Client: Which surface of the target does this binder cover? The target is a pyridoxamine 5'-phosphate oxidase N-terminal domain-containing protein from Anaerocolumna, and the design is a 78-residue minibinder.

Target sequence: MEREVAESVIKLVESSRDAICCSVDEEGYPNAKTMFRLKNEGLDTFWFSTNTSSIRVGQWEKNPKASIYFLDAVGFHGVMFIGEMIVHGEEELKKAFWKAGDEVYYPLGPTDPDYTILEFRAVKGNYYHGLKKHLFLTEEVKEYR

Starting binder: RSPKLRRLERLIAEGFALVQQIKASGDPAERERLKRELRAVIRRAMAAAFENRDDPSPDGELLRHHALHLFYHYSDGF

Modelled complex:
């Protein structure tokens, strides 16, 4: 994949407040929910948080297969990543992502039991810009980080 | 702070208070009543956030972010 295209995908991701995150339920149907993008490490690791009581957490604990999608309808581009969602309850990770003011969401602080960190590990992407499509393996773009 | 931002702030606080009440409740009937109230508060918070969509201030951005958190995490129930 060309460096210019990889940089465009990174810009789309990094300008996006949120992603649509997809899971597979027990009946095998796709489910989707919008989540805030906390952080990304290039195009291969993406971090989110959610409430532990969310049905998405249970779904990913049973079946980690996932996709995430970023859309900019105004710019006519979007990107889907395919990979796995890893559910984290580790105190060190929860503290690492904790920001001042998050008490409004989780009153018990970084160890609030309803506070969960999600790690999406991407392996493939499908970038769409205008009428052009770019399929890529995320390992192909690590050098553009 | 504008009256519209104060209303949004109140709705957000009410929404998160309802979330905590639902988490603490062991009574199924009470939980269902609280969930109905939460959905109504979320609906009003979304409307108030939309009315404030063009406010560029840091307070406007923060309150809209809080409203989005409430909506993204709790609009489809517990």

Consultant: It covers a largely aromatic patch formed by target F36, V104, Y105 and Y106, along with polar residues including D18, K33, N51, R56 and D114. Binder helix 3 supplies most of the contacts, helped by helix 1 and the C-terminal loop. The structures are modeled, so every effect on binding is a prediction rather than a measurement.

Client: What does L68I do in helix 3?

Consultant: It ranks worse than the starting design. Binder L68 rests against target F36, whereas the isoleucine variant cannot be placed reliably on the target. Branching closer to the backbone may suit this helix position less well.

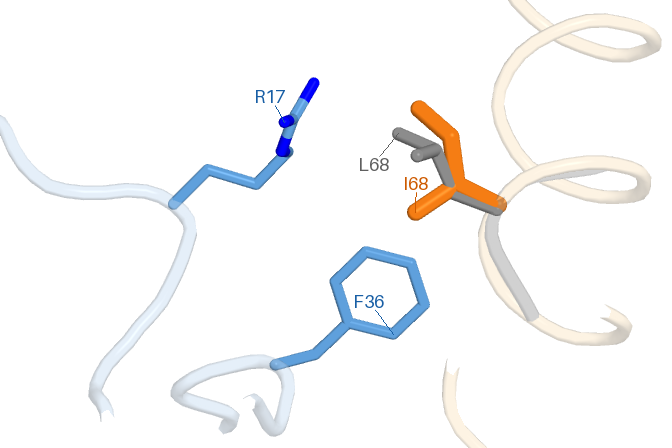
Binder mutation L68I near target R17 and F36, with the old side chain gray, the new one orange and target residues blue. Dashes in these pictures mark polar contacts in a single prediction; only those that persist from model to model count as bonds in the text.

Client: And Y72N, a turn further along?

Consultant: That is computed to be unfavorable. Binder Y72 lies against target D18, T34 and F36, hydrogen bonds to D18 and makes a backbone hydrogen bond with K33. No dependable binding arrangement emerges with asparagine, which is probably too short to replace both the ring and its hydroxyl.

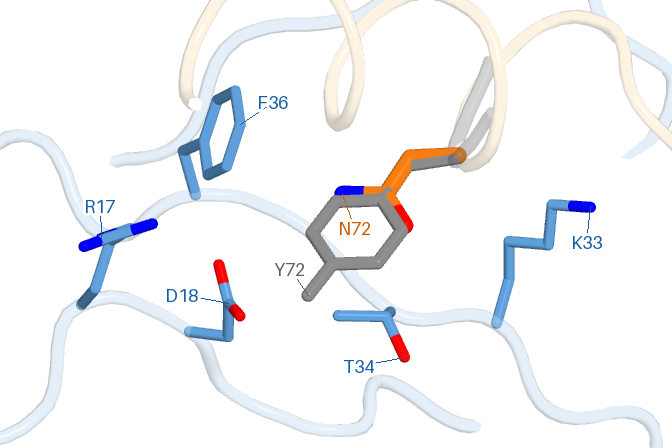
Binder mutation Y72N with target R17, D18, K33, T34 and F36.

Client: What about H73N next door?

Consultant: The ranking is essentially unchanged, so the starting design stays. Histidine touches target T50 and hydrogen bonds to N51; asparagine touches target N51 and hydrogen bonds to Y106, while binder F78 gains contact with target S53. One set of contacts seems to substitute for the other.

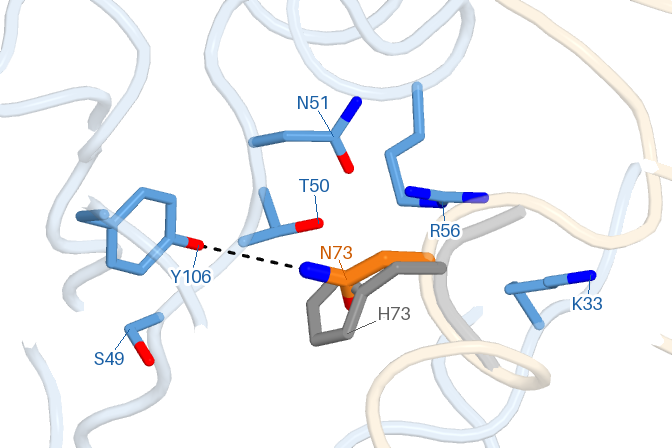
Binder mutation H73N among target residues including T50, N51 and Y106.

Client: How does H69W fare in helix 3?

Consultant: It ranks better and is carried forward. Tryptophan keeps histidine's contacts with target Y105 and Y106 and also reaches F36, so its larger ring plausibly spans the aromatic patch more fully. Binder Y74 gains a hydrogen bond to target N51. In exchange, binder H73 loses its contacts with target T50 and N51, and binder K23 loses its packing against target D114, though their salt bridge remains.

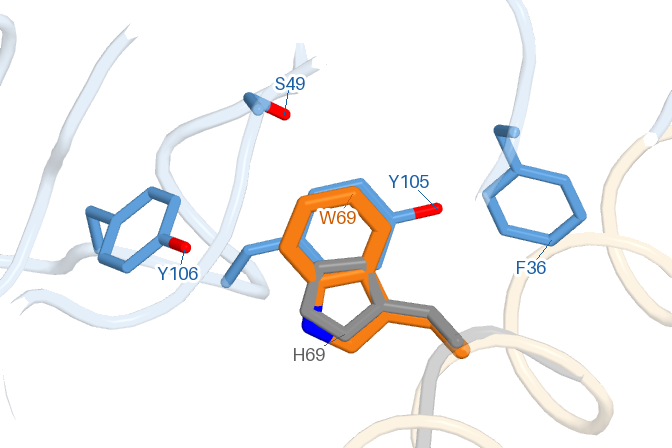
Binder mutation H69W with target F36, S49, Y105 and Y106.

Client: What happens with H66S, in the same helix?

Consultant: This variant ranks worse than the best design so far. Both histidine and serine touch target Y105 and hydrogen bond to it, so the contacts do not explain the drop. Serine may simply cover less of the ring.

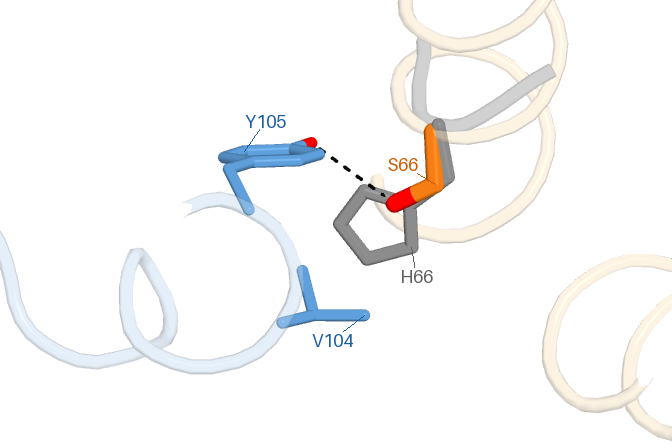
Binder mutation H66S beside target V104 and Y105.

Client: And its neighbor, H65L?

Consultant: The mutation is computed to be strongly unfavorable. Binder H65 sits against target F36, but with leucine the binder's placement becomes uncertain. Although leucine often pairs well with phenylalanine, this site may prefer histidine's flat, polar ring.

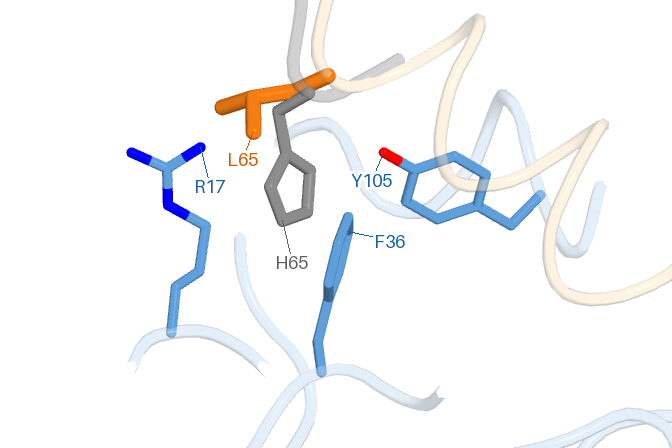
Binder mutation H65L near target R17, F36 and Y105.

Client: What does F78D do at the C-terminus?

Consultant: It is computed to be favorable, and joins H69W in the best design so far. Phenylalanine has no consistent partner on the target. Aspartate forms salt bridges with target K33 and R56, nestles against S54 and I55, and hydrogen bonds to S54 and the backbone of I55. Binder D76 also regains a salt bridge with target R56. A carboxylate appears well matched to this cluster of positive charges and hydrogen bond donors.

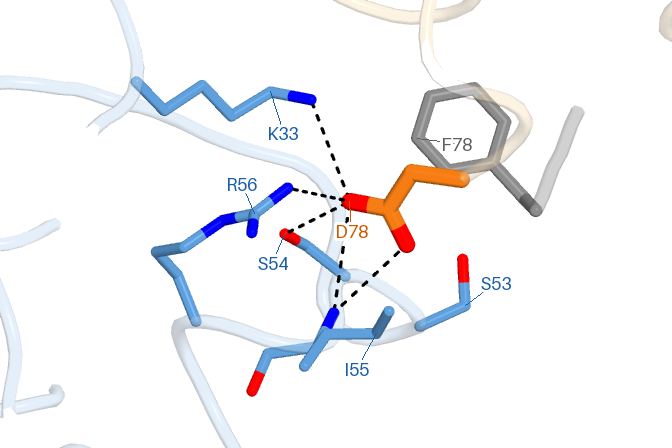
Binder mutation F78D with target K33, S53, S54, I55 and R56.

Client: Over in helix 1, how about F16Y?

Consultant: That ranks far worse. Either ring contacts target V104 and Y105, but with tyrosine, binder H66 loses its hydrogen bond to target Y105 and binder Y72 loses its packing against target D18. Binder H73 does gain contact with target N51. The added hydroxyl may be hard to accommodate, unsettling the fit of helix 3.

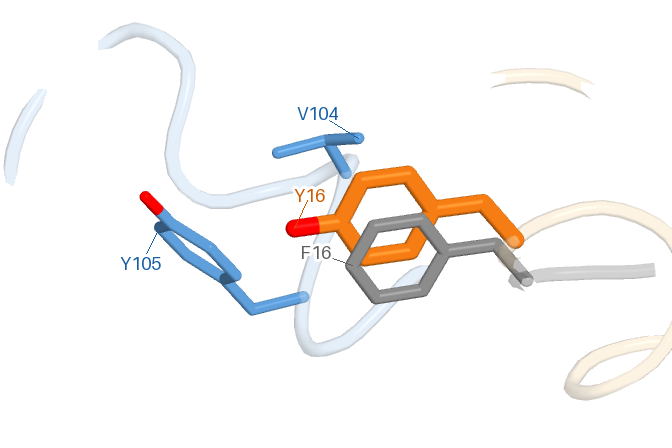
Binder mutation F16Y beside target V104 and Y105.

Client: And K23S, further along helix 1?

Consultant: It is computed to be unfavorable. Lysine's salt bridge to target D114 disappears, as does the hydrogen bond from binder Y74 to target N51. Binder S23 and V19 now touch target P107, and binder H73 gains contact with target T50 and a backbone hydrogen bond with N51. Those additions apparently cannot make up for the losses.

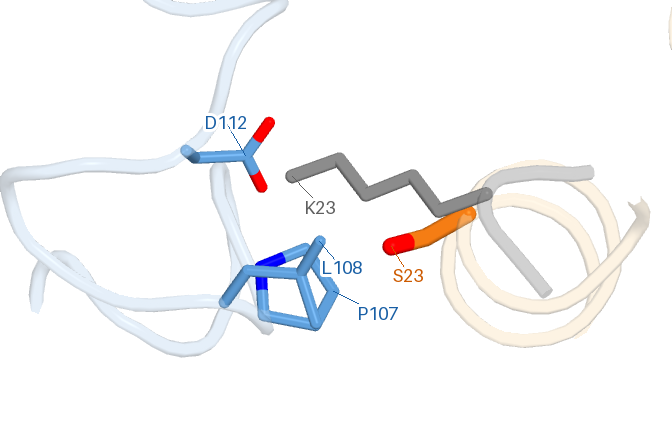
Binder mutation K23S, with the old binder overlaid on the new pose, near target P107, L108 and D112.

Client: How does H65L behave with D78 now in the binder?

Consultant: Here too it ranks worse. Leucine keeps histidine's contact with target F36, and binder H66 gains one with target V104, but binder L68 parts from target R17. Both results suggest that a hydrophobic side chain is not enough to replace this histidine.

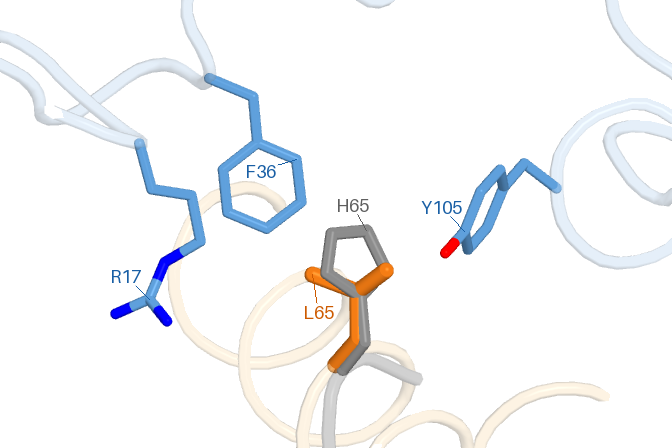
Binder mutation H65L with target R17, F36 and Y105.

Client: What about L68Y in helix 3?

Consultant: Tyrosine there is computed to be unfavorable. It meets target R17 and F36 just as leucine does, so the contacts offer no clear cause. Together with L68I, this suggests that leucine's particular shape suits the site.

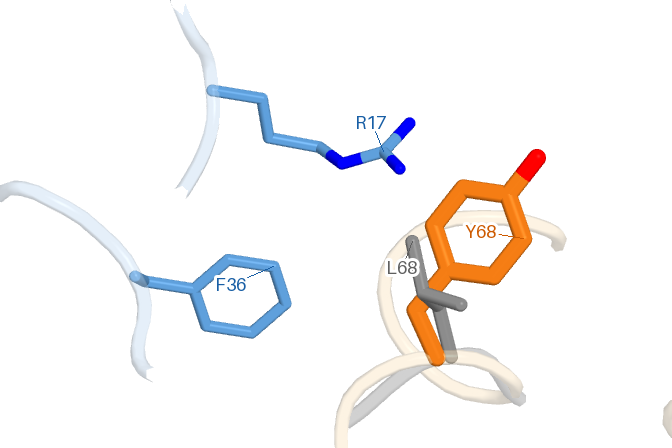
Binder mutation L68Y beside target R17 and F36.

Client: And F71H, also in helix 3?

Consultant: This variant ranks better, so F71H is kept alongside H69W and F78D. Neither side chain makes a lasting contact with the target, which leaves the gain unexplained by the interface. An effect on the binder's own surface or fold is possible.

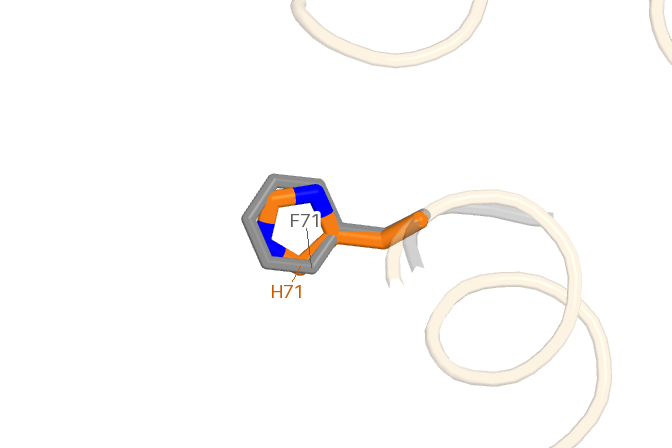
Binder mutation F71H, with no target residue close enough to be drawn.

Client: What comes of F16L in helix 1?

Consultant: It ranks worse than the best design so far. Leucine still touches target V104 and Y105, but binder H66 loses its packing against target Y105, and binder H73 its backbone hydrogen bond with target K33. Taken with F16Y, this suggests that a plain phenyl ring helps keep helix 3 seated.

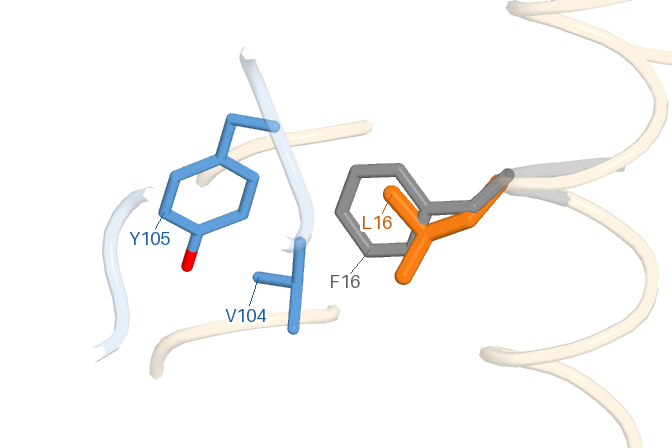
Binder mutation F16L near target V104 and Y105.

Client: How about G60A in helix 3?

Consultant: It is computed to be about neutral and is not kept. Neither residue engages the target consistently. Alanine generally favors helices more than glycine does, but no benefit shows here.

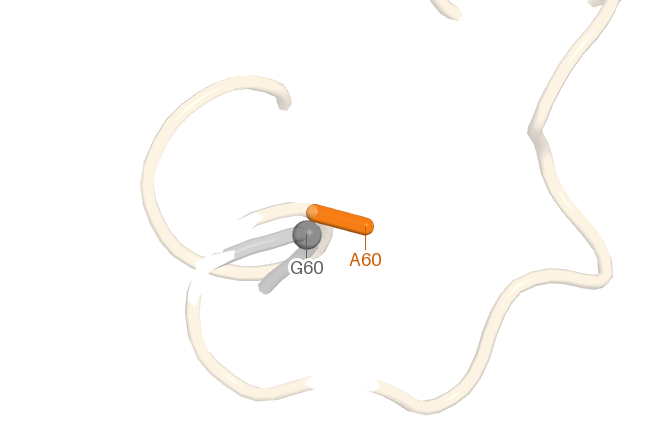
Binder mutation G60A, with no target residue near enough to show.

Client: What does K23W do in helix 1?

Consultant: The variant ranks far worse. It gives up the lysine that pairs with target D114, and the modeled complex is too uncertain to read new contacts from. As with serine, losing the charge probably matters, and tryptophan's bulk may add to the cost.

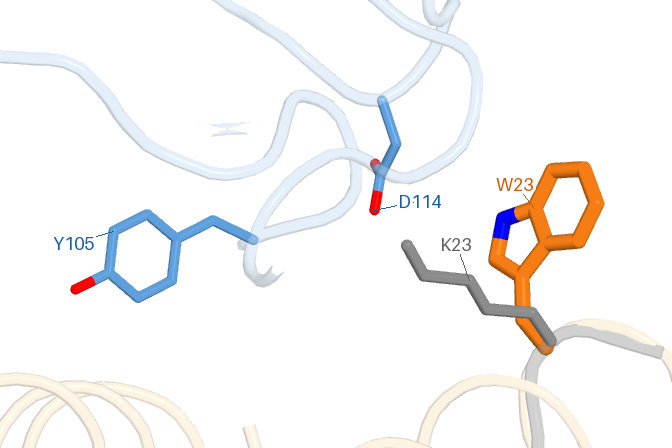
Binder mutation K23W with target Y105 and D114.

Client: And W69F in helix 3?

Consultant: That mutation is computed to be unfavorable. Phenylalanine reaches target F36, Y105 and Y106 as tryptophan does, but binder H73 loses its backbone hydrogen bond with target K33. Since histidine also ranks below tryptophan, the broader ring likely fills this site better.

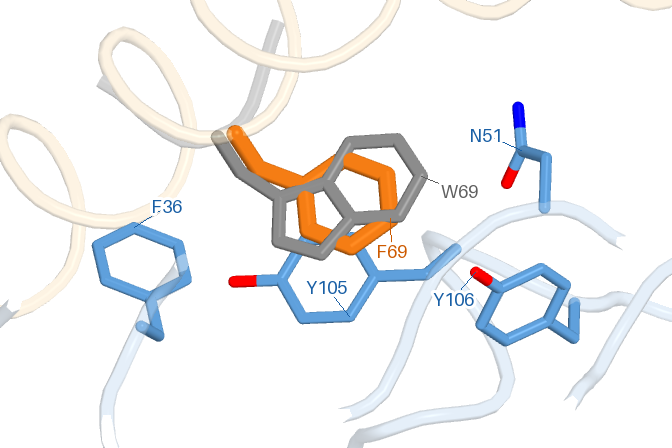
Binder mutation W69F among target F36, N51, Y105 and Y106.

Client: Which design comes out best overall?

Consultant: The one carrying H69W, F71H and F78D. It ranks far better than the start, and its interface is predicted with confidence.

Final binder: RSPKLRRLERLIAEGFALVQQIKASGDPAERERLKRELRAVIRRAMAAAFENRDDPSPDGELLRHHALWLHYHYSDGD

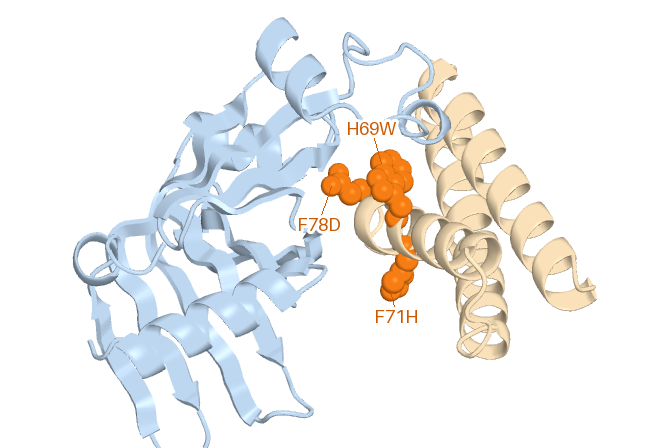
The whole final complex, with the target pale blue, the binder pale orange and the side chains changed by H69W, F71H and F78D as orange spheres.

Client: So what does this target want from a binder?

Consultant: The predictions favor close coverage of its aromatic patch. That means a broad tryptophan at binder position 69 across target F36, Y105 and Y106, and phenylalanine at binder position 16 against target V104 and Y105. Binder H65, L68 and Y72 gather around target F36, with the tyrosine also hydrogen bonding to target R17 and D18, while binder H66 engages target Y105.

They also favor complementary charges: binder K23 opposite target D114, and an acidic tail, binder D76 and D78, by target K33, S54, I55 and R56. Histidine is preferred to phenylalanine at binder position 71 for unclear reasons, and H73N and G60A are tolerated.

The changes to avoid in the binder, on these predictions, are smaller side chains at 66, 69 or 72, tyrosine or leucine at 16, leucine at 65, isoleucine or tyrosine at 68, and loss of the positive charge at 23.